Target, an acetyltransferase from Actinomycetes: MPALHIRRSIGPAEYPALVAIWRSAVDATHDFLSDADRDEIHSKLASDYFPAVLLSVAEREGRPVGFSGVLDGALEMLFVDAAERGTGVGSALLTHAIAEQGVTRVDVNEQNASAAGFYAHRGFEVVGRSETDEAGRPYPLLHLRLGSL

Starting design, a 64-residue minibinder: SAQQVEDMARRFLETSGPTREEREFAERVIRGAERNPAAYADPGKNPEVRRLYRMVLRELRRLQ

The site combines a hydrophobic surface, including target Trp22, Ile41, Tyr49, Met77 and Phe79, with acidic residues such as Asp48, Asp72, Glu76, Asp107 and Glu134. The binder meets it mainly through helix 4 and the terminal Gln64, while helix 1 rests against target Asp48. All structures are computer models of the complex, and all outcomes are predicted from them rather than measured. Each design is made from, and compared with, the best design so far, and its mutations are kept only where stated.

## Design 1: Gln64→Met

Gln64→Met, at the binder's C terminus, performs on a par with the starting design in silico. Glutamine hydrogen-bonds to the backbone of target Leu75, Glu76 and Asn109. Methionine instead packs against Leu75, Glu76 and Met77 and makes a backbone hydrogen bond with Asn112, while binder Arg61 loses its salt bridge to target Glu134. The new contacts may roughly offset those lost.

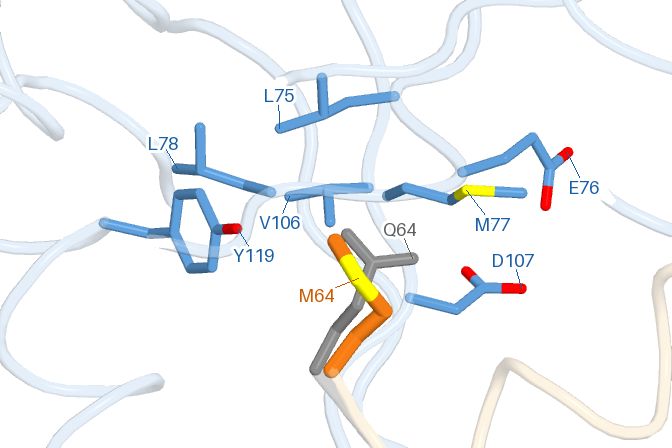
Binder Gln64→Met near target Leu75, Glu76 and Met77, with the old side chain in gray, the new one in orange and target residues in blue. Each close-up shows one of several predicted models, with close polar atoms joined by dashes; the text follows the consensus of the predictions, so the two can differ.

## Design 2: Met8→Lys

With Met8→Lys in helix 1, the design underperforms in silico. Methionine lies against target Asp48, but the lysine variant cannot be placed reliably, so its contacts are unknown. A nearby carboxylate is apparently not enough to make a positive charge useful here.

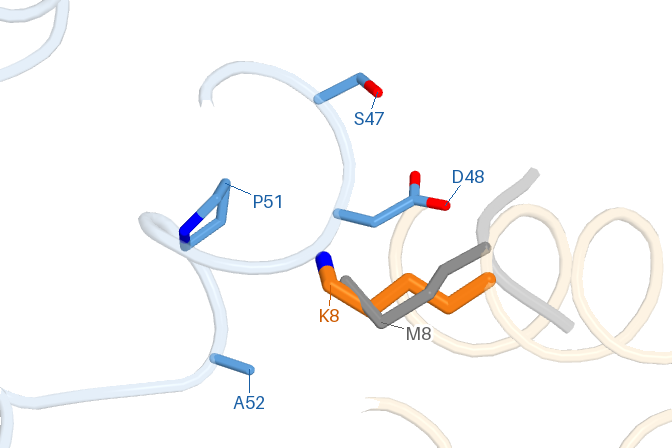
Binder Met8→Lys beside target Ser47, Asp48 and Pro51.

## Design 3: Val56→Ala

The helix 4 mutation Val56→Ala underperforms the starting design in silico. Valine packs against target Tyr49, which alanine hardly reaches. Binder Leu57 and Arg61 also lose packing with target Leu71 and Asp107, respectively, although binder Leu63 gains a backbone hydrogen bond to target Asn112. Valine's extra bulk probably helps seat the helix on the aromatic ring.

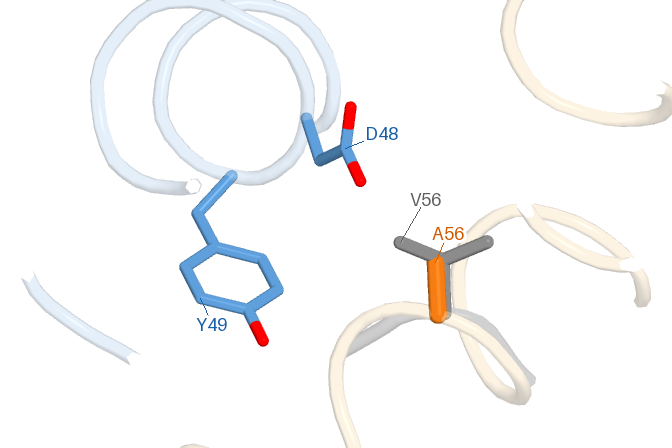
Binder Val56→Ala next to target Asp48 and Tyr49.

## Design 4: Arg51→Glu and Leu63→Phe

Together, Arg51→Glu and Leu63→Phe in helix 4 leave in silico performance about unchanged. Position 51 has no stable target contact in either form. Leu63 sits among target Trp22, His30, Leu33, Ile41 and Phe79. Phenylalanine gives up Phe79, adds Val26, Asp37 and Arg38, and keeps the backbone hydrogen bond to His30. The pocket appears to accept a larger hydrophobic group, with no net benefit in this pairing.

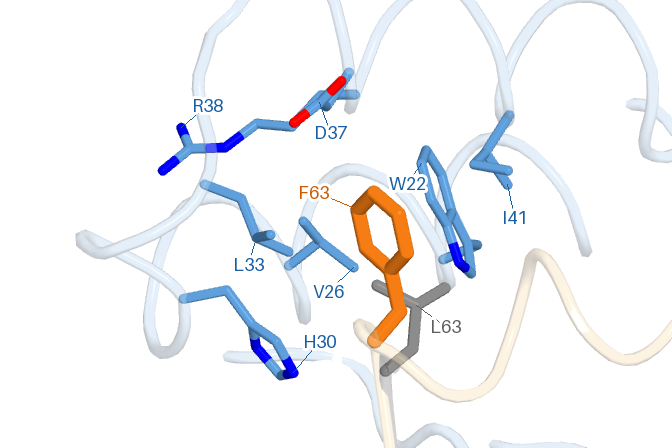
Binder Leu63→Phe among target Trp22, Val26, His30, Leu33 and Ile41.

## Design 5: Ala33→Val and Leu60→Met

Combining Ala33→Val in helix 2 with Leu60→Met in helix 4 outperforms the starting design in silico, and both mutations are carried forward. Binder residue 33 makes no lasting target contact before or after. Leu60 touches target Tyr49 and Met77, and methionine extends this to Leu45 and Phe79. Its longer, flexible chain plausibly fits the hydrophobic surface well, but the gain cannot be assigned to either mutation alone.

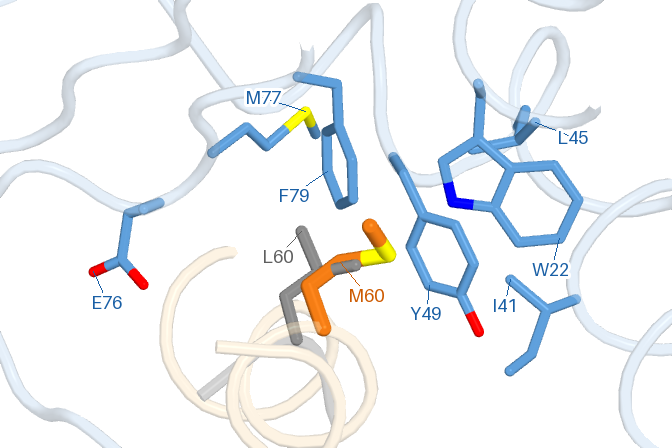
Binder Leu60→Met with target Leu45, Tyr49, Met77 and Phe79.

## Design 6: Met60→Val and Arg61→His

The adjacent mutations Met60→Val and Arg61→His underperform the best design so far by a wide margin in silico. Of methionine's target partners, valine retains only Tyr49. Arg61, which at this stage forms salt bridges with target Glu76 and Glu134 and leans on Asp107, gives way to a histidine that hydrogen-bonds to Glu76 and touches Leu141. Reduced hydrophobic packing, lost charge pairing or both could be responsible.

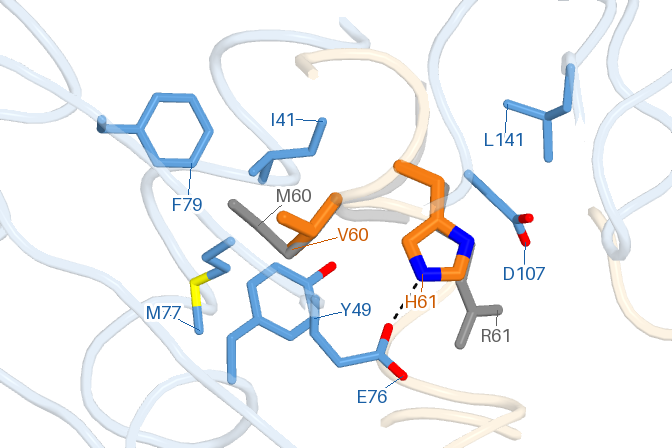
Binder Met60→Val and Arg61→His near target Tyr49, Glu76, Met77 and Leu141.

## Design 7: Gln64→His

In silico, Gln64→His underperforms the best design so far. Histidine preserves the hydrogen bonds to the backbone of target Leu75, Glu76 and Asn109, adds one to Tyr119, and packs against residues including Met77, Leu78 and Val106. These contacts do not explain the decline, and they show that a more extensive interface need not be a better one.

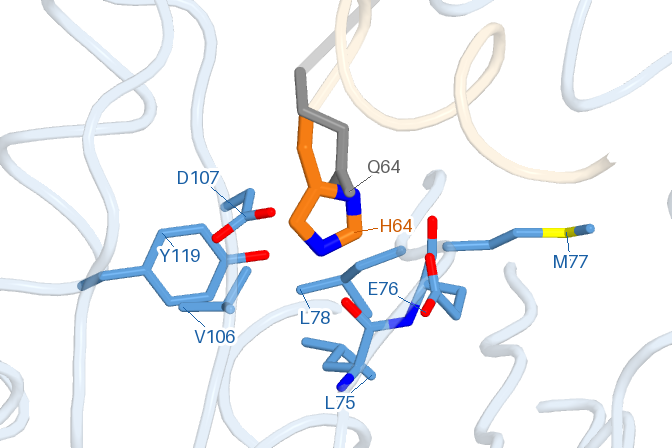
Binder Gln64→His amid target Leu75, Glu76, Val106 and Tyr119.

## Design 8: Met8→Asn and Tyr53→Gly

A design carrying Met8→Asn and Tyr53→Gly underperforms severely in silico. Methionine and tyrosine rest on target Asp48 and Ala52, respectively, whereas the variant has no dependable modeled arrangement. Asparagine is shorter and more polar than methionine, and glycine removes an aromatic ring and may destabilize helix 4. Their effects cannot be separated.

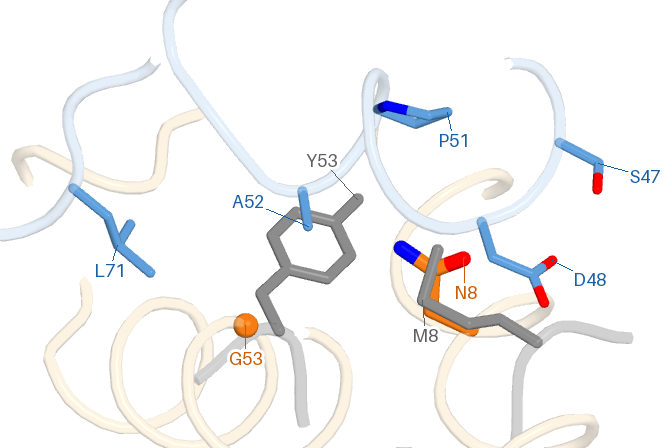
Binder Met8→Asn and Tyr53→Gly with target Asp48, Pro51 and Ala52.

## Design 9: Met8→Ile

Met8→Ile outperforms the best design so far in silico and is retained. Isoleucine packs against target Asp48, as methionine does, and the new contacts arise elsewhere: binder Gln4 meets target Pro51, and binder Arg50 packs against target Leu71 and Asp72. A compact, branched nonpolar residue may settle helices 1 and 4 against the target, a reading consistent with the poorer lysine and asparagine designs.

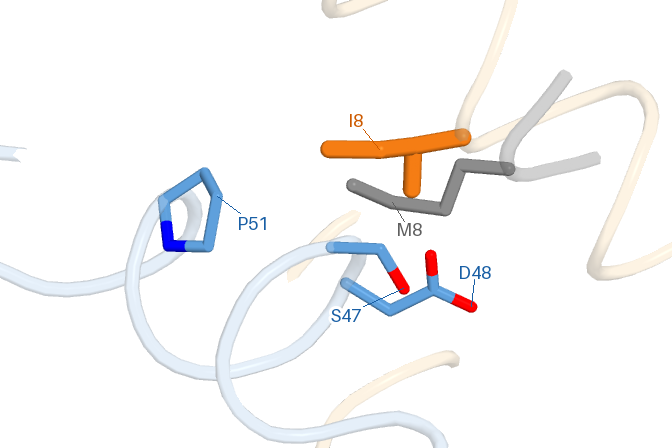
Binder Met8→Ile beside target Ser47, Asp48 and Pro51.

## Design 10: Arg61→Asn and Arg62→Tyr

When Arg61→Asn accompanies Arg62→Tyr near the end of helix 4, the design greatly underperforms in silico. Asn61 touches target Leu141 but cannot replace the salt bridges to Glu76 and Glu134. Tyr62 gains packing with target Leu33 and Ile41 and a hydrogen bond to Arg137, while forfeiting the Asp37 salt bridge. Binder residues 62 and 64 both lose backbone hydrogen bonds to target Asn109. Removing positive charge from such acidic surroundings is a likely cost.

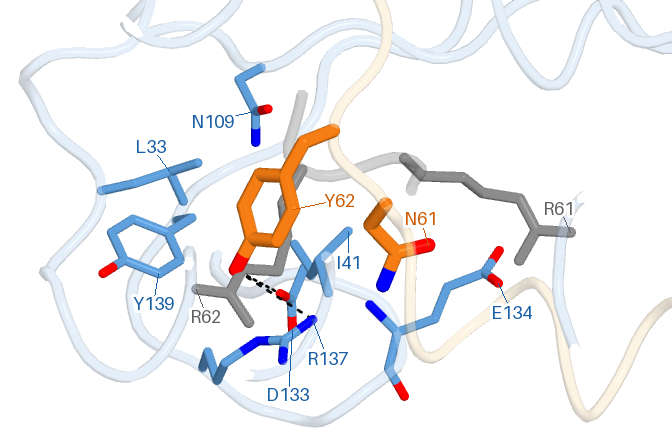
Binder Arg61→Asn and Arg62→Tyr near target Asn109, Glu134, Arg137 and Tyr139.

## Design 11: Arg61→Met

On its own, Arg61→Met underperforms by a large margin in silico. Methionine only grazes target Glu76 and Asn109, where arginine pairs with Glu76 and Glu134 and packs against Asp107. Binder Arg58 takes up a salt bridge with target Glu134, but binder Arg62 loses its own with target Asp37. This single mutation isolates the importance of Arg61 and suggests that a long side chain is insufficient without the charged guanidinium group.

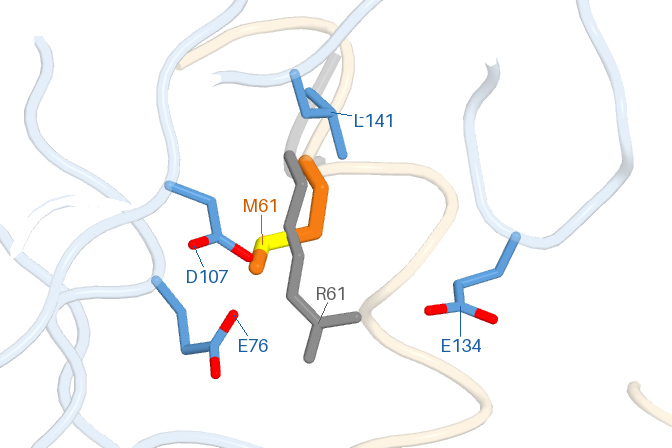
Binder Arg61→Met among target Glu76, Asp107, Glu134 and Leu141.

## Design 12: Gly17→Arg and Met60→Leu

Pairing the loop mutation Gly17→Arg with the reversion Met60→Leu roughly matches the best design so far in silico. Residue 17 has no persistent target contact either way. Leucine keeps target Tyr49 and Met77 but releases Leu45 and Phe79, and, among other shifts, binder Thr15 gains a hydrogen bond to target Lys44. Methionine's extra reach is thus either dispensable or compensated here, which cautions against crediting it alone for design 5.

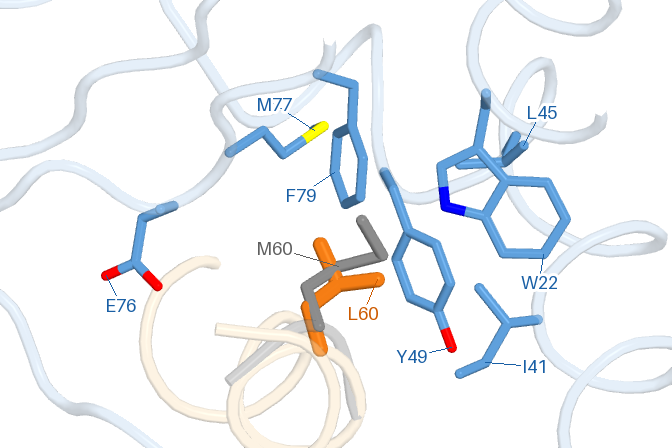
Binder Met60→Leu with target Leu45, Tyr49, Met77 and Phe79.

## Design 13: Gly44→Glu and Glu48→Asp

Gly44→Glu in a binder loop and Glu48→Asp in helix 4 are jointly neutral in silico. Neither position engages the target consistently, before or after mutation. Binder Gln64 loses hydrogen bonds with target Asn112 and Tyr119, at no evident cost.

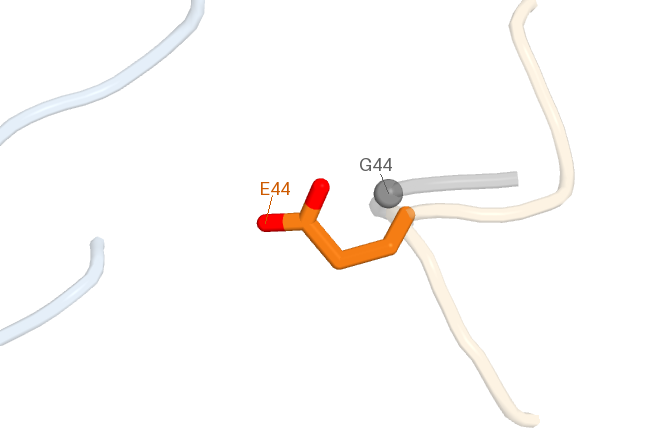
Binder Gly44→Glu, with no target residue near enough to be drawn.

## Design 14: Gln3→Glu

Performance in silico stays about level with Gln3→Glu, near the start of helix 1. Neither side chain holds a target contact, which probably explains why the added charge is tolerated. Elsewhere, binder Arg54 ceases to pack against target Leu71.

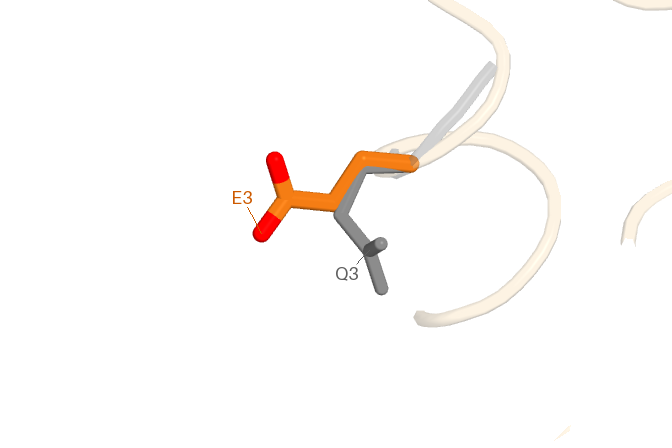
Binder Gln3→Glu, with no target residue within drawing range.

## Design 15: Arg50→Lys

The helix 4 mutation Arg50→Lys is comparable in silico to the best design so far. Lysine loses arginine's packing against target Leu71 and Asp72 but preserves the salt bridge to Asp72. This suggests that the extra packing matters little while the charge pair remains.

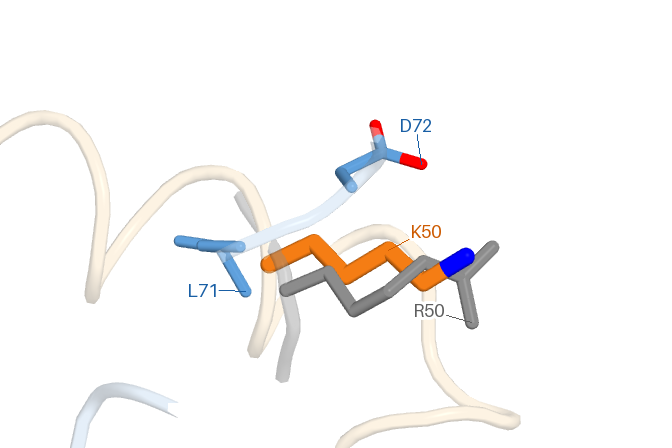
Binder Arg50→Lys next to target Leu71 and Asp72.

## Design 16: Arg11→Gln

With Arg11→Gln in helix 1, the binder underperforms in silico. Arginine forms a salt bridge with target Asp48 and a hydrogen bond to the Ser47 backbone, whereas glutamine keeps only the packing against Asp48. Binder Ile8 and Arg50 also lose contact with target Asp48 and Leu71, respectively. Arginine's polar interactions probably anchor helix 1.

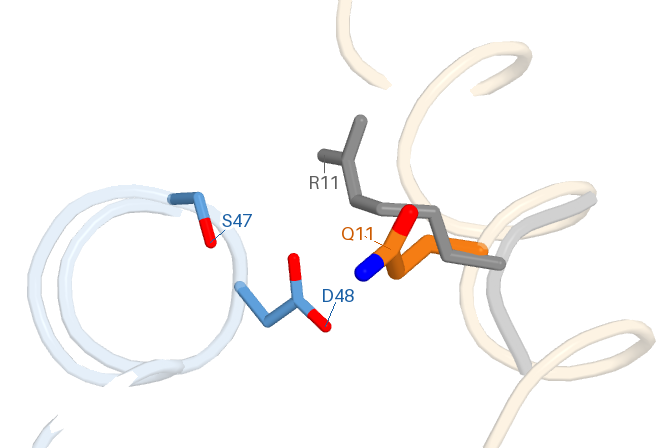
Binder Arg11→Gln beside target Ser47 and Asp48.

## Design 17: Arg50→Met and Arg62→Glu

Introduced together, Arg50→Met and Arg62→Glu underperform in silico. Met50 still lies against target Leu71 and Asp72 but cannot form the salt bridge. Glu62 turns an unfavorable approach to target Arg137 into a salt bridge, yet loses the pairing with Asp37 and sits near the like-charged Asp133. One repulsion may simply replace another, although either mutation could account for the decline.

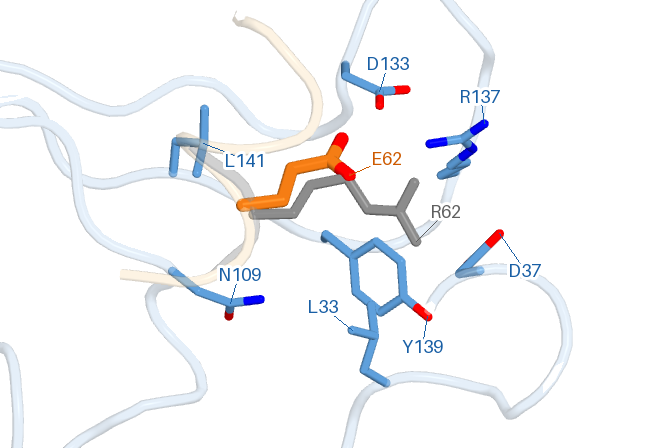
Binder Arg62→Glu among target Asp37, Asp133, Arg137 and Tyr139.

## Design 18: Gln4→Ile

Gln4→Ile in helix 1 outperforms the best design so far in silico and is kept. Glutamine packs against target Pro51, which isoleucine only brushes. Farther away, binder Arg62 gains a hydrogen bond to target Tyr139 and stops packing against Arg137. The local contacts do not account for the improvement, which may be indirect.

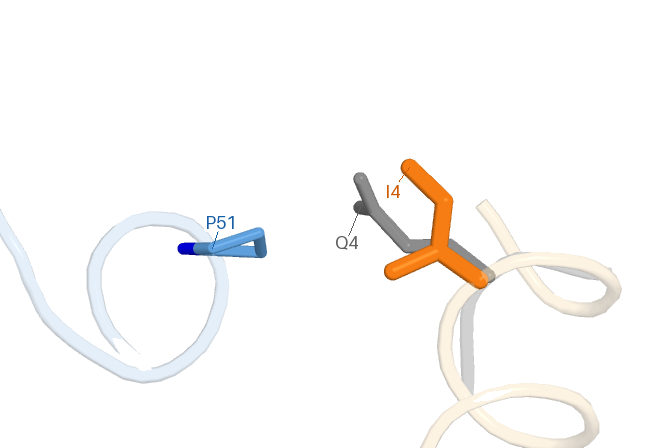
Binder Gln4→Ile near target Pro51.

## Resulting sequence

Design 18 is the best overall and far outperforms the starting design in silico. It carries Gln4→Ile, Met8→Ile, Ala33→Val and Leu60→Met, and its interface is predicted with confidence.

Final design: SAQIVEDIARRFLETSGPTREEREFAERVIRGVERNPAAYADPGKNPEVRRLYRMVLREMRRLQ

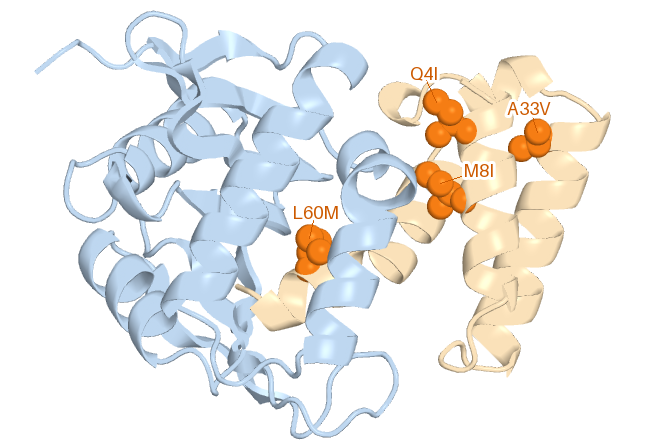
The whole final complex, with the target in pale blue, the binder in pale orange and side chains that differ from the start as orange spheres.

## What the target favors

The predictions favor a helix that lays nonpolar side chains on the target's hydrophobic surface and offers positive charges to the surrounding carboxylates. Binder Val56, Leu57 and Met60 cover target Tyr49, binder Tyr53 rests on target Ala52, and binder Leu63 occupies the pocket at target Trp22. Leucine at 60 and phenylalanine at 63 appear tolerated in the pairings tested. Among the charges, binder Arg61, facing target Glu76 and Glu134, has the strongest support, followed by binder Arg11 at target Asp48. Arginine or lysine serves at binder position 50, joining Arg54 opposite target Asp72. Binder Arg62 pairs with target Asp37, although it is never tested alone.

The models also prefer isoleucine at binder positions 4 and 8, and glutamine or methionine over histidine at 64. They disfavor removing the charge at 11 or 61, shrinking residue 56 to alanine and placing lysine at 8. Asparagine at 8, glycine at 53 and valine at 60 are also suspect, though each appears only alongside another mutation.